Substitutions in a nanobody against a Pcc1-like KEOPS subunit

The starting design is a 118-residue nanobody that has no well-defined position on its target, the Pcc1-like subunit of the KEOPS complex from an unclassified Methanoregula. All structures and binding changes here come from prediction, with nothing measured in the lab.

The target sequence: MQIEGTISTTHERAGCVADALRPDNLSSMETRAEGDRVITTISGRQVRSVIATVDDYLMNLAIAEDACSVSPHTAGAGRTRPAGKQEPR

The starting nanobody: QVQLVESGGGLVRPGGSLRLSCAASGSISSILAMGWYRQAPGKQRELVARIYDDGSTKYADSVKGRFTISRDNAKNAVYLQMNSLKPEDTAVYYCNADIWGDTITLYWGQGTQVTVSS

In silico complex, binder last:
């Protein structure tokens, strides 16, 4: 039986963030960009394993956001949304 | 639909204490984990604490011994007691929750500002 977790986050450069995440994804994970959103699904056989993978994913997301930052002169002007905000399908 | 609402942030002097609260509302079937992340200006987001449905907890090394996470299942709420606050604890604190439904969905709050300054 497969258990699926879904994480949706909003980014100004969602394509960049999704591309930065994929090299670190486990085979149980799929990441895509749709507009300004990054959507990741995580599969597992146990609930606790999916939750633990979410935790690890959030650490990697923070790194990807840094790698995809806008130029320094706009760094303090824009507000990015927190990682992990869920969007309805 | 699930919403997480944080409260309890504010300005406090070094050595002081704050208690953050986060309540989940909406169509909630089962909460598998709740927790807190924080992000300071110019820094990446980091885990502060998580509490799981079996009662186990996880803390960042930088807050162990000073912060305590707890949970009230009847209110679908999580709390973060922050003692011995330091300037480096200044950040926006975000609540999160893993909620079981058709899938496991991670929800985030909007954040509450904590500022530790003389």
């Amino acid at each position: 039986m497969q258990i699926e977790g879904t994480i949706s986050t909003t980014h100004e450069r969602a394509g960049c963030v999704a591309d930065a995440l994929r090299p670190d994804n486990l085979s149980s994970m799929e990441t895509r960009a749709e507009g300004d959103r990054v959507i990741t699904t995580i599969s597992g056989r146990q609930v606790r394993s999916v939750i633990a993978t979410v935790d690890d994913y959030l650490m990697n997301l923070a790194i990807a956001e840094d790698a995809c930052s806008v130029s320094p002169h706009t760094a303090g002007a824009g507000r990015t949304r927190p990682a992990g905000k869920q969007e309805p399908r | 639909q699930v919403q997480l609402v944080e409260s309890g942030g504010g300005l406090v002097r070094p050595g002081g204490s704050l208690r953050l609260s986060c309540a989940a509302s909406g169509s909630i079937s089962s909460i598998l984990a709740m927790g807190w992340y924080r992000q300071a200006p110019g820094k990446q987001r980091e885990l502060v604490a998580r509490i799981y449905d079996d009662g186990s907890t996880k803390y960042a090394d930088s807050v162990k011994g000073r912060f305590t996470i707890s949970r009230d299942n009847a209110k679908n709420a999580v709390y973060l007691q922050m003692n011995s606050l330091k300037p480096e604890d200044t950040a926006v604190y975000y609540c999160n929750a893993d909620i079981w439904g058709d899938t496991i969905t991670l929800y985030w709050g909007q954040g509450t500002q904590v500022t530790v300054s003389s």

Residues are numbered sequentially along each chain, without an antibody numbering scheme. Each mutant is built on and compared with the reference, the best design so far, and its substitutions are kept only if it does better.

The first mutant is L32F, in CDR1. With the starting design unplaced, the leucine has no contacts to assign. With this substitution, the nanobody is predicted to bind the target less strongly. The mutant is no better placed than its parent, so there is no interface from which to read a reason.

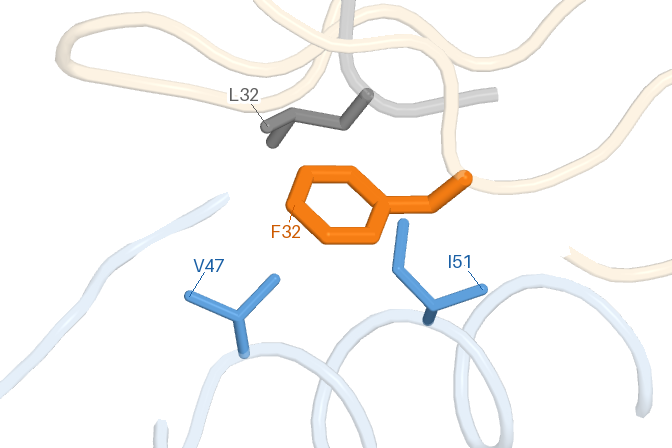
L32F with target V47 and I51, showing the old side chain in gray, the new one in orange and the target's residues in blue. Here and below, any dashes link polar atoms that lie close in one sampled model; the text follows the consensus of the predictions, so the two can differ.

L106W/Y107I changes two neighbors in CDR3, again without known partners. In this mutant, the predicted hold on the target is weaker. Moving the aromatic bulk back by one position leaves the placement uncertain, and the two effects cannot be separated.

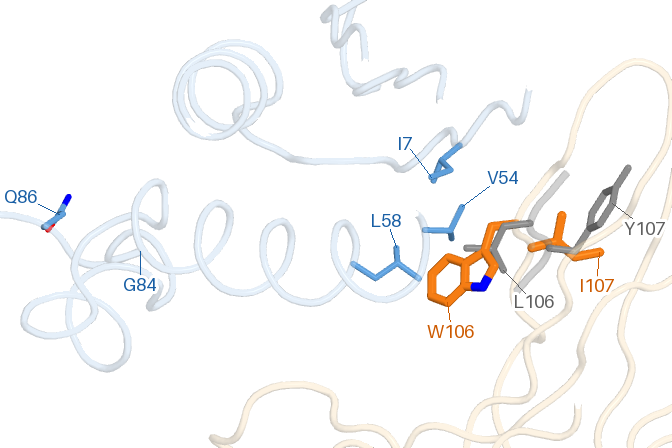
L106W/Y107I with target I7, V54 and L58.

D98N/D102G replaces two CDR3 aspartates, neither with a defined contact. This mutant comes out as affinity-enhancing in the prediction and becomes the reference. The nanobody now settles on the target, with N98 resting against target I51 and G102 making no consistent contact. Shedding two negative charges plausibly suits a surface that is hydrophobic and partly acidic, and glycine may help the loop turn, but neither substitution can be credited alone.

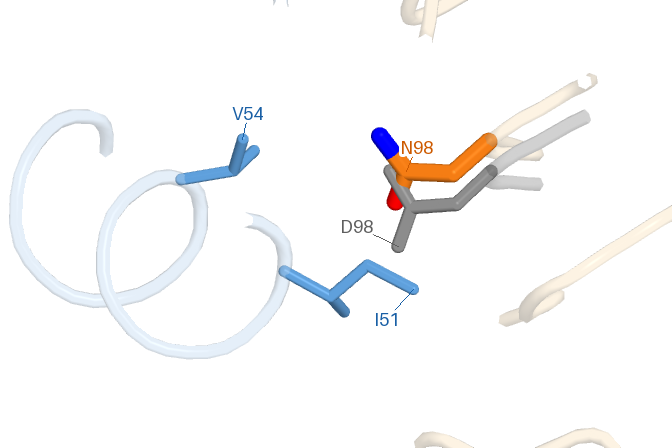
D98N, from D98N/D102G, with target I51 and V54.

L106P alters a CDR3 leucine that, in the new reference, makes a main-chain hydrogen bond with target T6 and lies against target I7 and L58. Swap in the proline and the nanobody ends up a much weaker binder in the model. It no longer finds a reliable position. Proline has no amide hydrogen and fits poorly in an extended strand, so it probably spoils the pairing with the target's strand while also giving up leucine's reach.

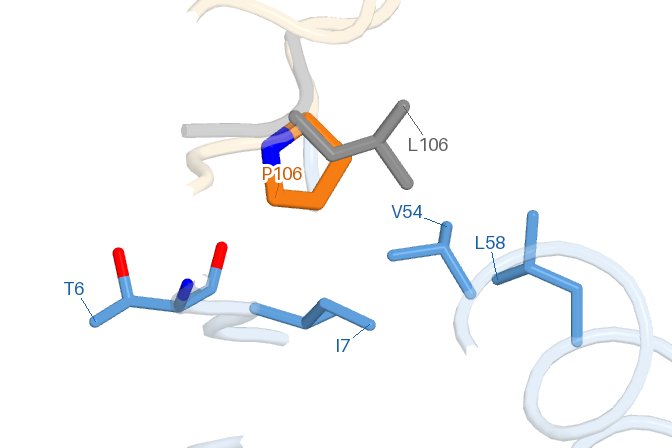
L106P laid onto the reference pose, with target T6, I7, V54 and L58.

D53L changes a CDR2 aspartate that only grazes target R48. The predicted consequence is strengthened binding, and D53L joins the reference. The leucine itself has no persistent partner, but the nanobody shifts and its neighboring Y52 now leans against target D55. The benefit therefore looks indirect, perhaps from a better-seated CDR2 or from carrying one less negative charge toward D55.

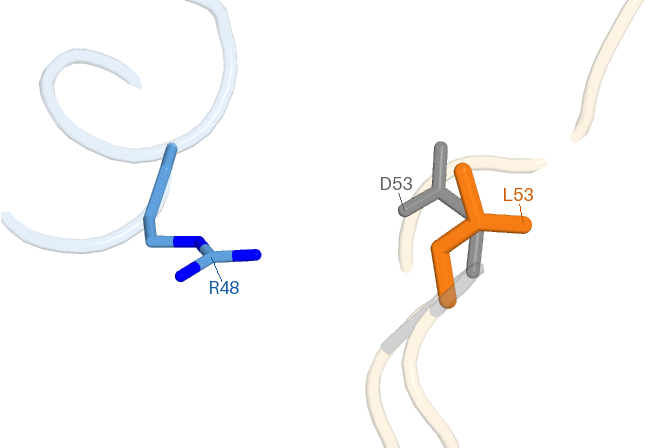
D53L with target R48.

Y52K replaces that tyrosine, which lies across target I51 and D55 and hydrogen-bonds to D55. Once the lysine is in, the nanobody is expected to bind far more loosely. Its placement becomes uncertain. A positive charge near an aspartate looks attractive, but a flexible lysine is probably a poor substitute for a ring that covers the isoleucine while holding a hydroxyl to the carboxylate.

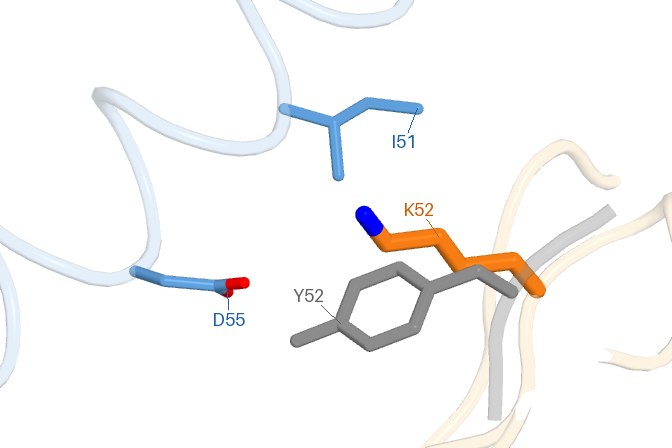
Y52K with target I51 and D55.

W100E changes a CDR3 tryptophan that just brushes target I3. With glutamate here, the nanobody is predicted to bind much less strongly. The defined pose disappears, which is more than so light a contact would explain. The tryptophan may support the loop's shape, or the new charge may be unwelcome near target I3 and E4.

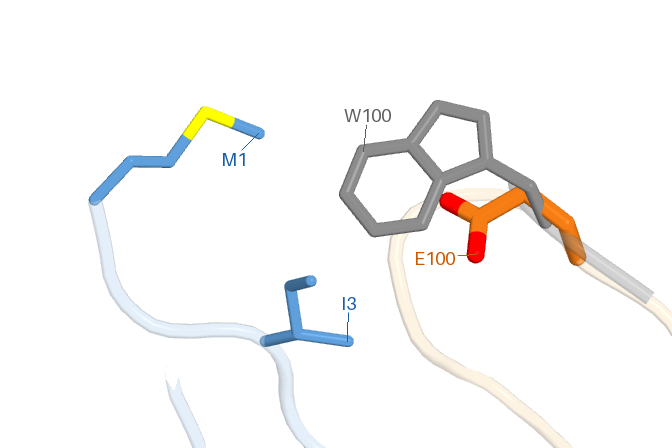
W100E with target M1 and I3.

M34S/L53S puts serines at a CDR1 and a CDR2 position, neither of which regularly touches the target. In this mutant, the modelled hold is far weaker. The nanobody takes up a different pose, in which S53 hydrogen-bonds to target D19 and S34 still has no partner. The methionine at this position normally points into a nanobody's core, so its loss could unsettle the loops, though L53S may contribute too. A new hydrogen bond is evidently no guarantee of a better design.

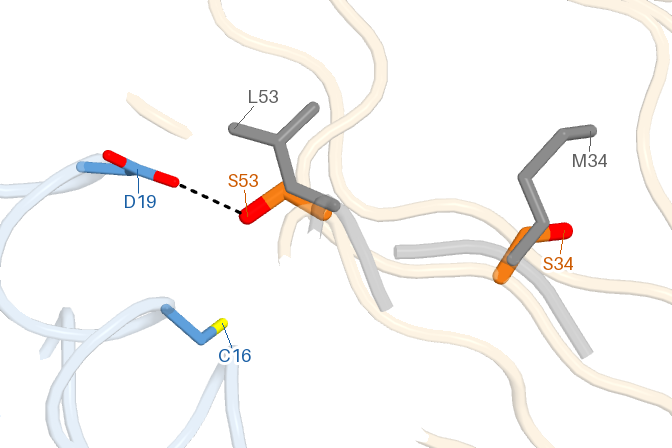
M34S/L53S with target C16 and D19, the reference laid onto the mutant's pose.

Y52I/T103S changes the tyrosine that engages target I51 and D55, together with a CDR3 threonine that sits against target E4. The prediction classes this mutant as strongly affinity-lowering. No clear binding mode remains. Isoleucine keeps hydrophobic character but cannot hydrogen-bond to D55, and serine lacks threonine's branching, which favors strands. Either could matter, although the result agrees with Y52K in suggesting a need for the tyrosine.

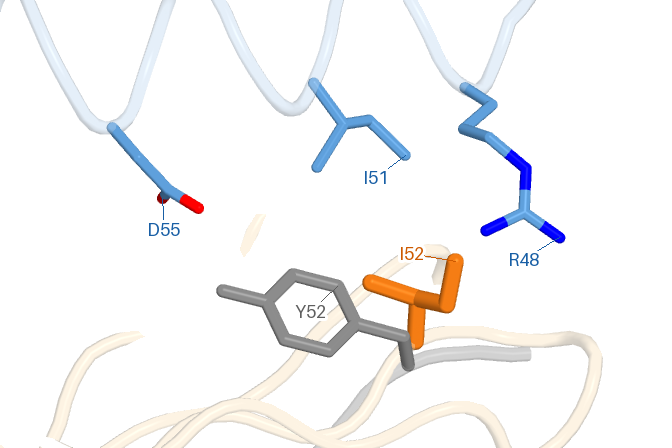
Y52I, from Y52I/T103S, with target R48, I51 and D55.

R50D/L106F alters the CDR2 arginine that forms a salt bridge with target D55, and the leucine beside target T6, I7 and L58. Swap in both and the predicted result is a far weaker binder. The model cannot place it with any certainty. The charge reversal would set one carboxylate against another, and phenylalanine may be too broad for the leucine's site, but their shares of the loss are unknown.

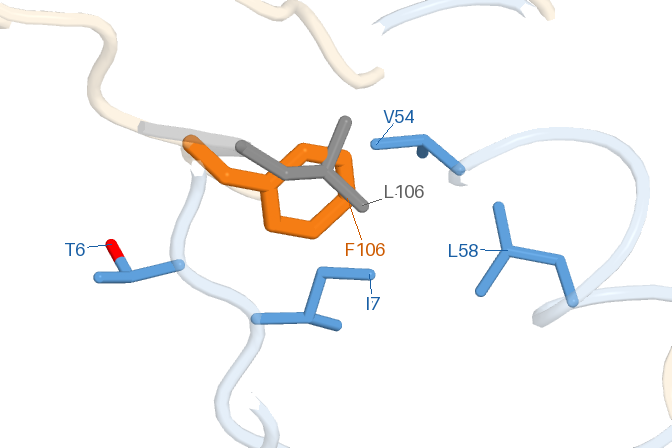
L106F, from R50D/L106F, laid onto the reference pose with target T6, I7, V54 and L58.

A33M/W100L changes a CDR1 alanine in contact with target I51 and the tryptophan at the fringe of target I3. The computed consequence is greatly weakened binding. The complex loses its defined arrangement. Methionine may crowd a space that a methyl group fills, while leucine may not replace the tryptophan's bulk. Since W100E also fared badly, the methionine cannot simply be blamed.

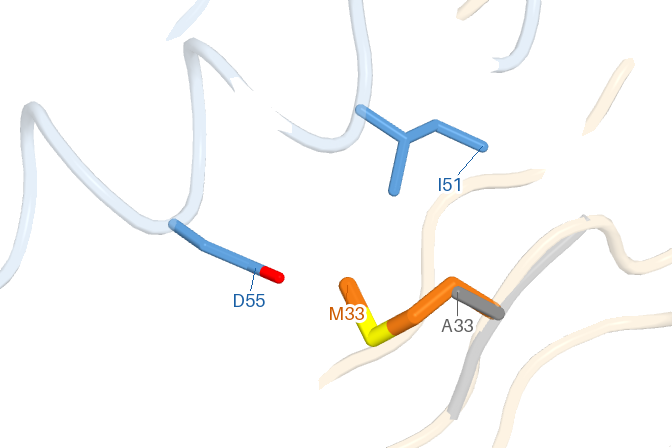
A33M, from A33M/W100L, laid onto the reference pose with target I51 and D55.

R50N/D54Q replaces the arginine paired with target D55 and a CDR2 aspartate that has no lasting contact. With both adopted, the nanobody is predicted to bind much more loosely. It has no settled position. Asparagine is short and neutral, so it cannot reproduce the salt bridge. That is a likely cause, and would fit R50D/L106F as well, but R50 has not been changed alone in either case.

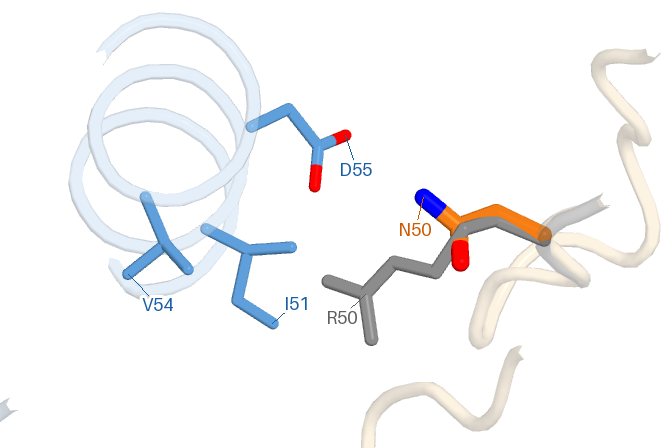
R50N, from R50N/D54Q, laid onto the reference pose with target I51, V54 and D55.

A33G removes the methyl group that the nanobody's A33 presents to target I51. With this substitution, the nanobody is expected to bind far less strongly. The glycine makes no dependable contact, the pose shifts, and the nanobody's N98 also comes away from I51. The alanine seems to help seat the loops around that isoleucine, and glycine's flexibility may add to the cost. Together with A33M/W100L, this suggests a close fit for a small side chain.

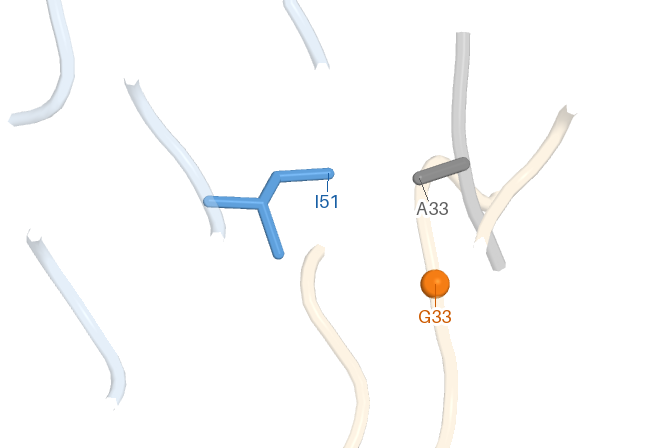
A33G with target I51.

L32F is now made on the reference carrying D53L/D98N/D102G, where the leucine lies against target V47 and I51. In this mutant, the predicted hold is stronger, and it becomes the reference. Phenylalanine meets the same two residues, and its broader face probably covers them more fully. The same substitution was unfavorable in the starting design, which suggests that extra hydrophobic surface helps only once the rest of the nanobody positions it.

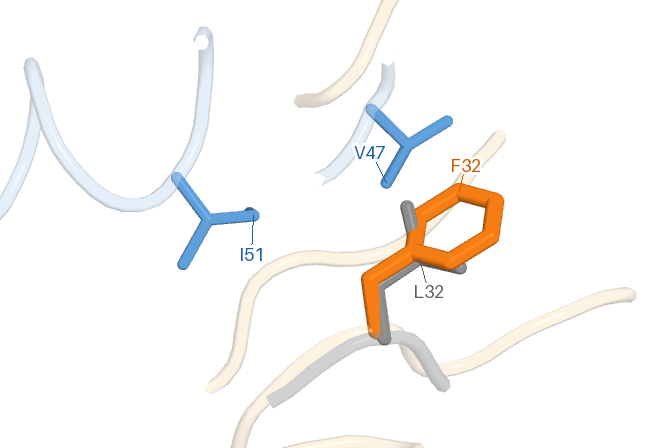
L32F in the D53L/D98N/D102G background, with target V47 and I51.

T103G removes the CDR3 side chain that rests on target E4. This mutant is computed to be strongly affinity-lowering. The model no longer settles on a pose. T103 directly precedes the nanobody's I104, whose main chain pairs with the target's strand, so glycine probably loosens a segment that needs to stay extended, besides losing the contact.

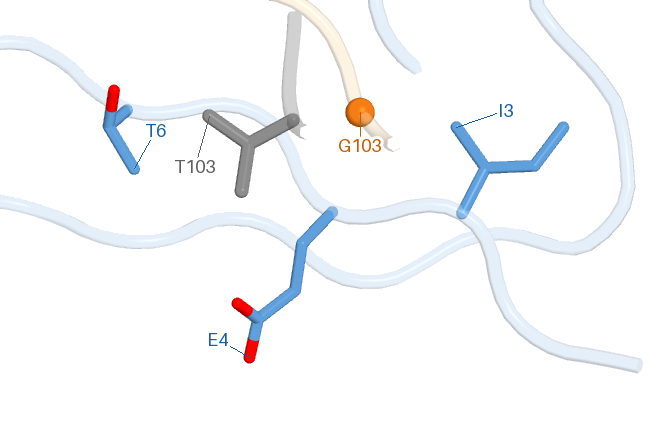
T103G laid onto the reference pose, with target I3, E4 and T6.

F32L/L106A reverts the phenylalanine on target V47 and I51 and shortens the leucine that pairs with target T6 and touches I7 and L58. Swap in this pair and the nanobody ends up a much weaker predicted binder. Its position is again undefined. The previous reference held its pose with L32, so that loss points to L106A. Alanine can still make the main-chain hydrogen bond, which implies that the leucine side chain matters in its own right.

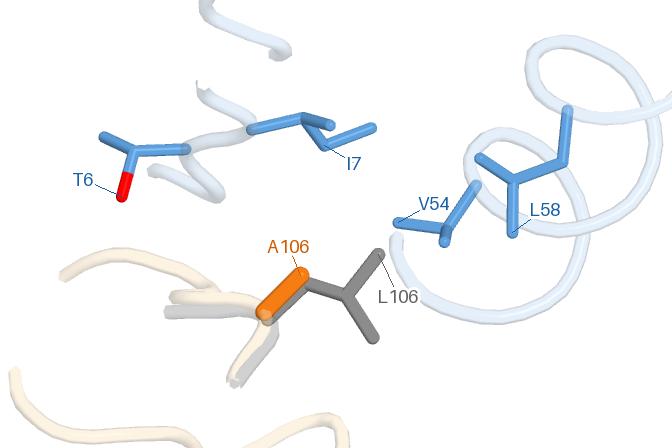
L106A, from F32L/L106A, laid onto the reference pose with target T6, I7, V54 and L58.

F32Y/N96S adds a hydroxyl to the ring on target V47 and I51, and shortens a CDR3 asparagine that skims target L58. The modelled consequence is sharply weakened binding. Y32 keeps V47 but loses I51, S96 has no regular contact, and the nanobody shifts. Its Y52 gives up both the packing and the hydrogen bond at target D55 and moves to R48, while its I104 leaves target V50. New contacts, a hydrogen bond from nanobody Y37 to D55 and packing of R50 against I51, do not compensate. The hydroxyl may be unwelcome on this hydrophobic patch, though N96S could equally drive the shift.

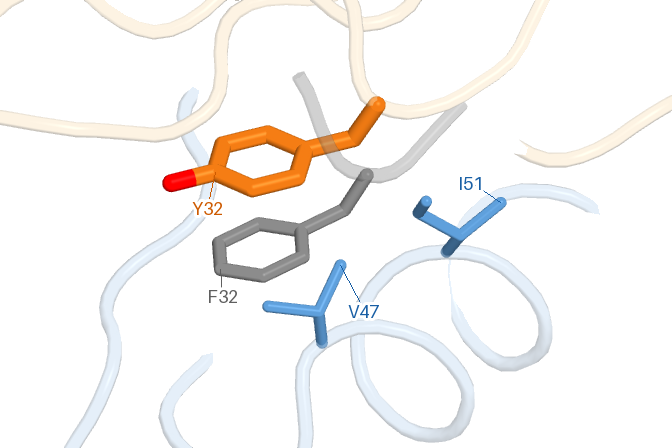
F32Y, from F32Y/N96S, with target V47 and I51.

N96D/L106Q introduces a charge at the asparagine near target L58 and an amide at the leucine beside target T6, I7 and L58. Once both are in, the nanobody binds far more loosely in the prediction. It cannot be placed reliably. Both substitutions raise the polarity around L58, and burying such groups would probably be costly, but neither is isolated here.

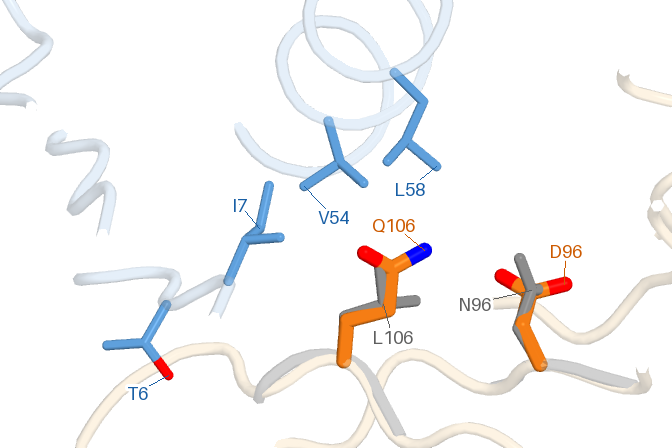
N96D/L106Q laid onto the reference pose, with target T6, I7, V54 and L58.

The best design overall is L32F/D53L/D98N/D102G. It is predicted to bind far better than the start, with moderate confidence in the modelled interface.

Its sequence: QVQLVESGGGLVRPGGSLRLSCAASGSISSIFAMGWYRQAPGKQRELVARIYLDGSTKYADSVKGRFTISRDNAKNAVYLQMNSLKPEDTAVYYCNANIWGGTITLYWGQGTQVTVSS

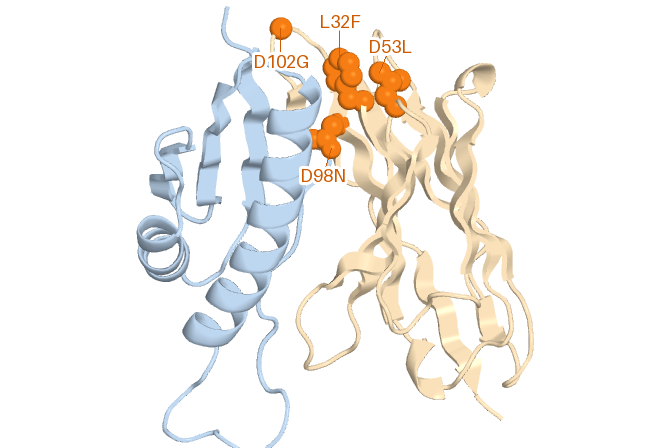
The whole final complex, with the target in pale blue, the nanobody in pale orange and the side chains that differ from the start as orange spheres.

The predictions favor a binder that grips the target's N-terminal strand and the helical face beside it. Along the strand, nanobody I104 makes main-chain hydrogen bonds with target E4 and T6, and L106 adds one with T6. The I104 side chain meets target I3, V47 and V50, while L106 meets I7 and L58. This stretch appears to need an extended backbone, with threonine at 103 and aliphatic side chains at 104 and 106. Every mutant that changed L106 did worse, although I104 itself was never varied.

On the helical face, the predictions favor phenylalanine at nanobody position 32 over target V47 and I51, with the small A33 and neutral N98 also closing around I51. Target D55 is the polar anchor, served by a salt bridge from nanobody R50 and a hydrogen bond from Y52. Framework residues complete the interface, with Y37 and W108 against target L58 and Q44 against target A62, though these too are untested.

The things to avoid, by these predictions, are glycine or proline in the pairing strand, glycine at 33, and loss of the arginine or tyrosine facing D55. Added negative charge in CDR2 or CDR3 accompanied losses, whereas replacing the aspartates at 53, 98 and 102 accompanied gains. W100 is also best kept, even though it makes little contact with the target.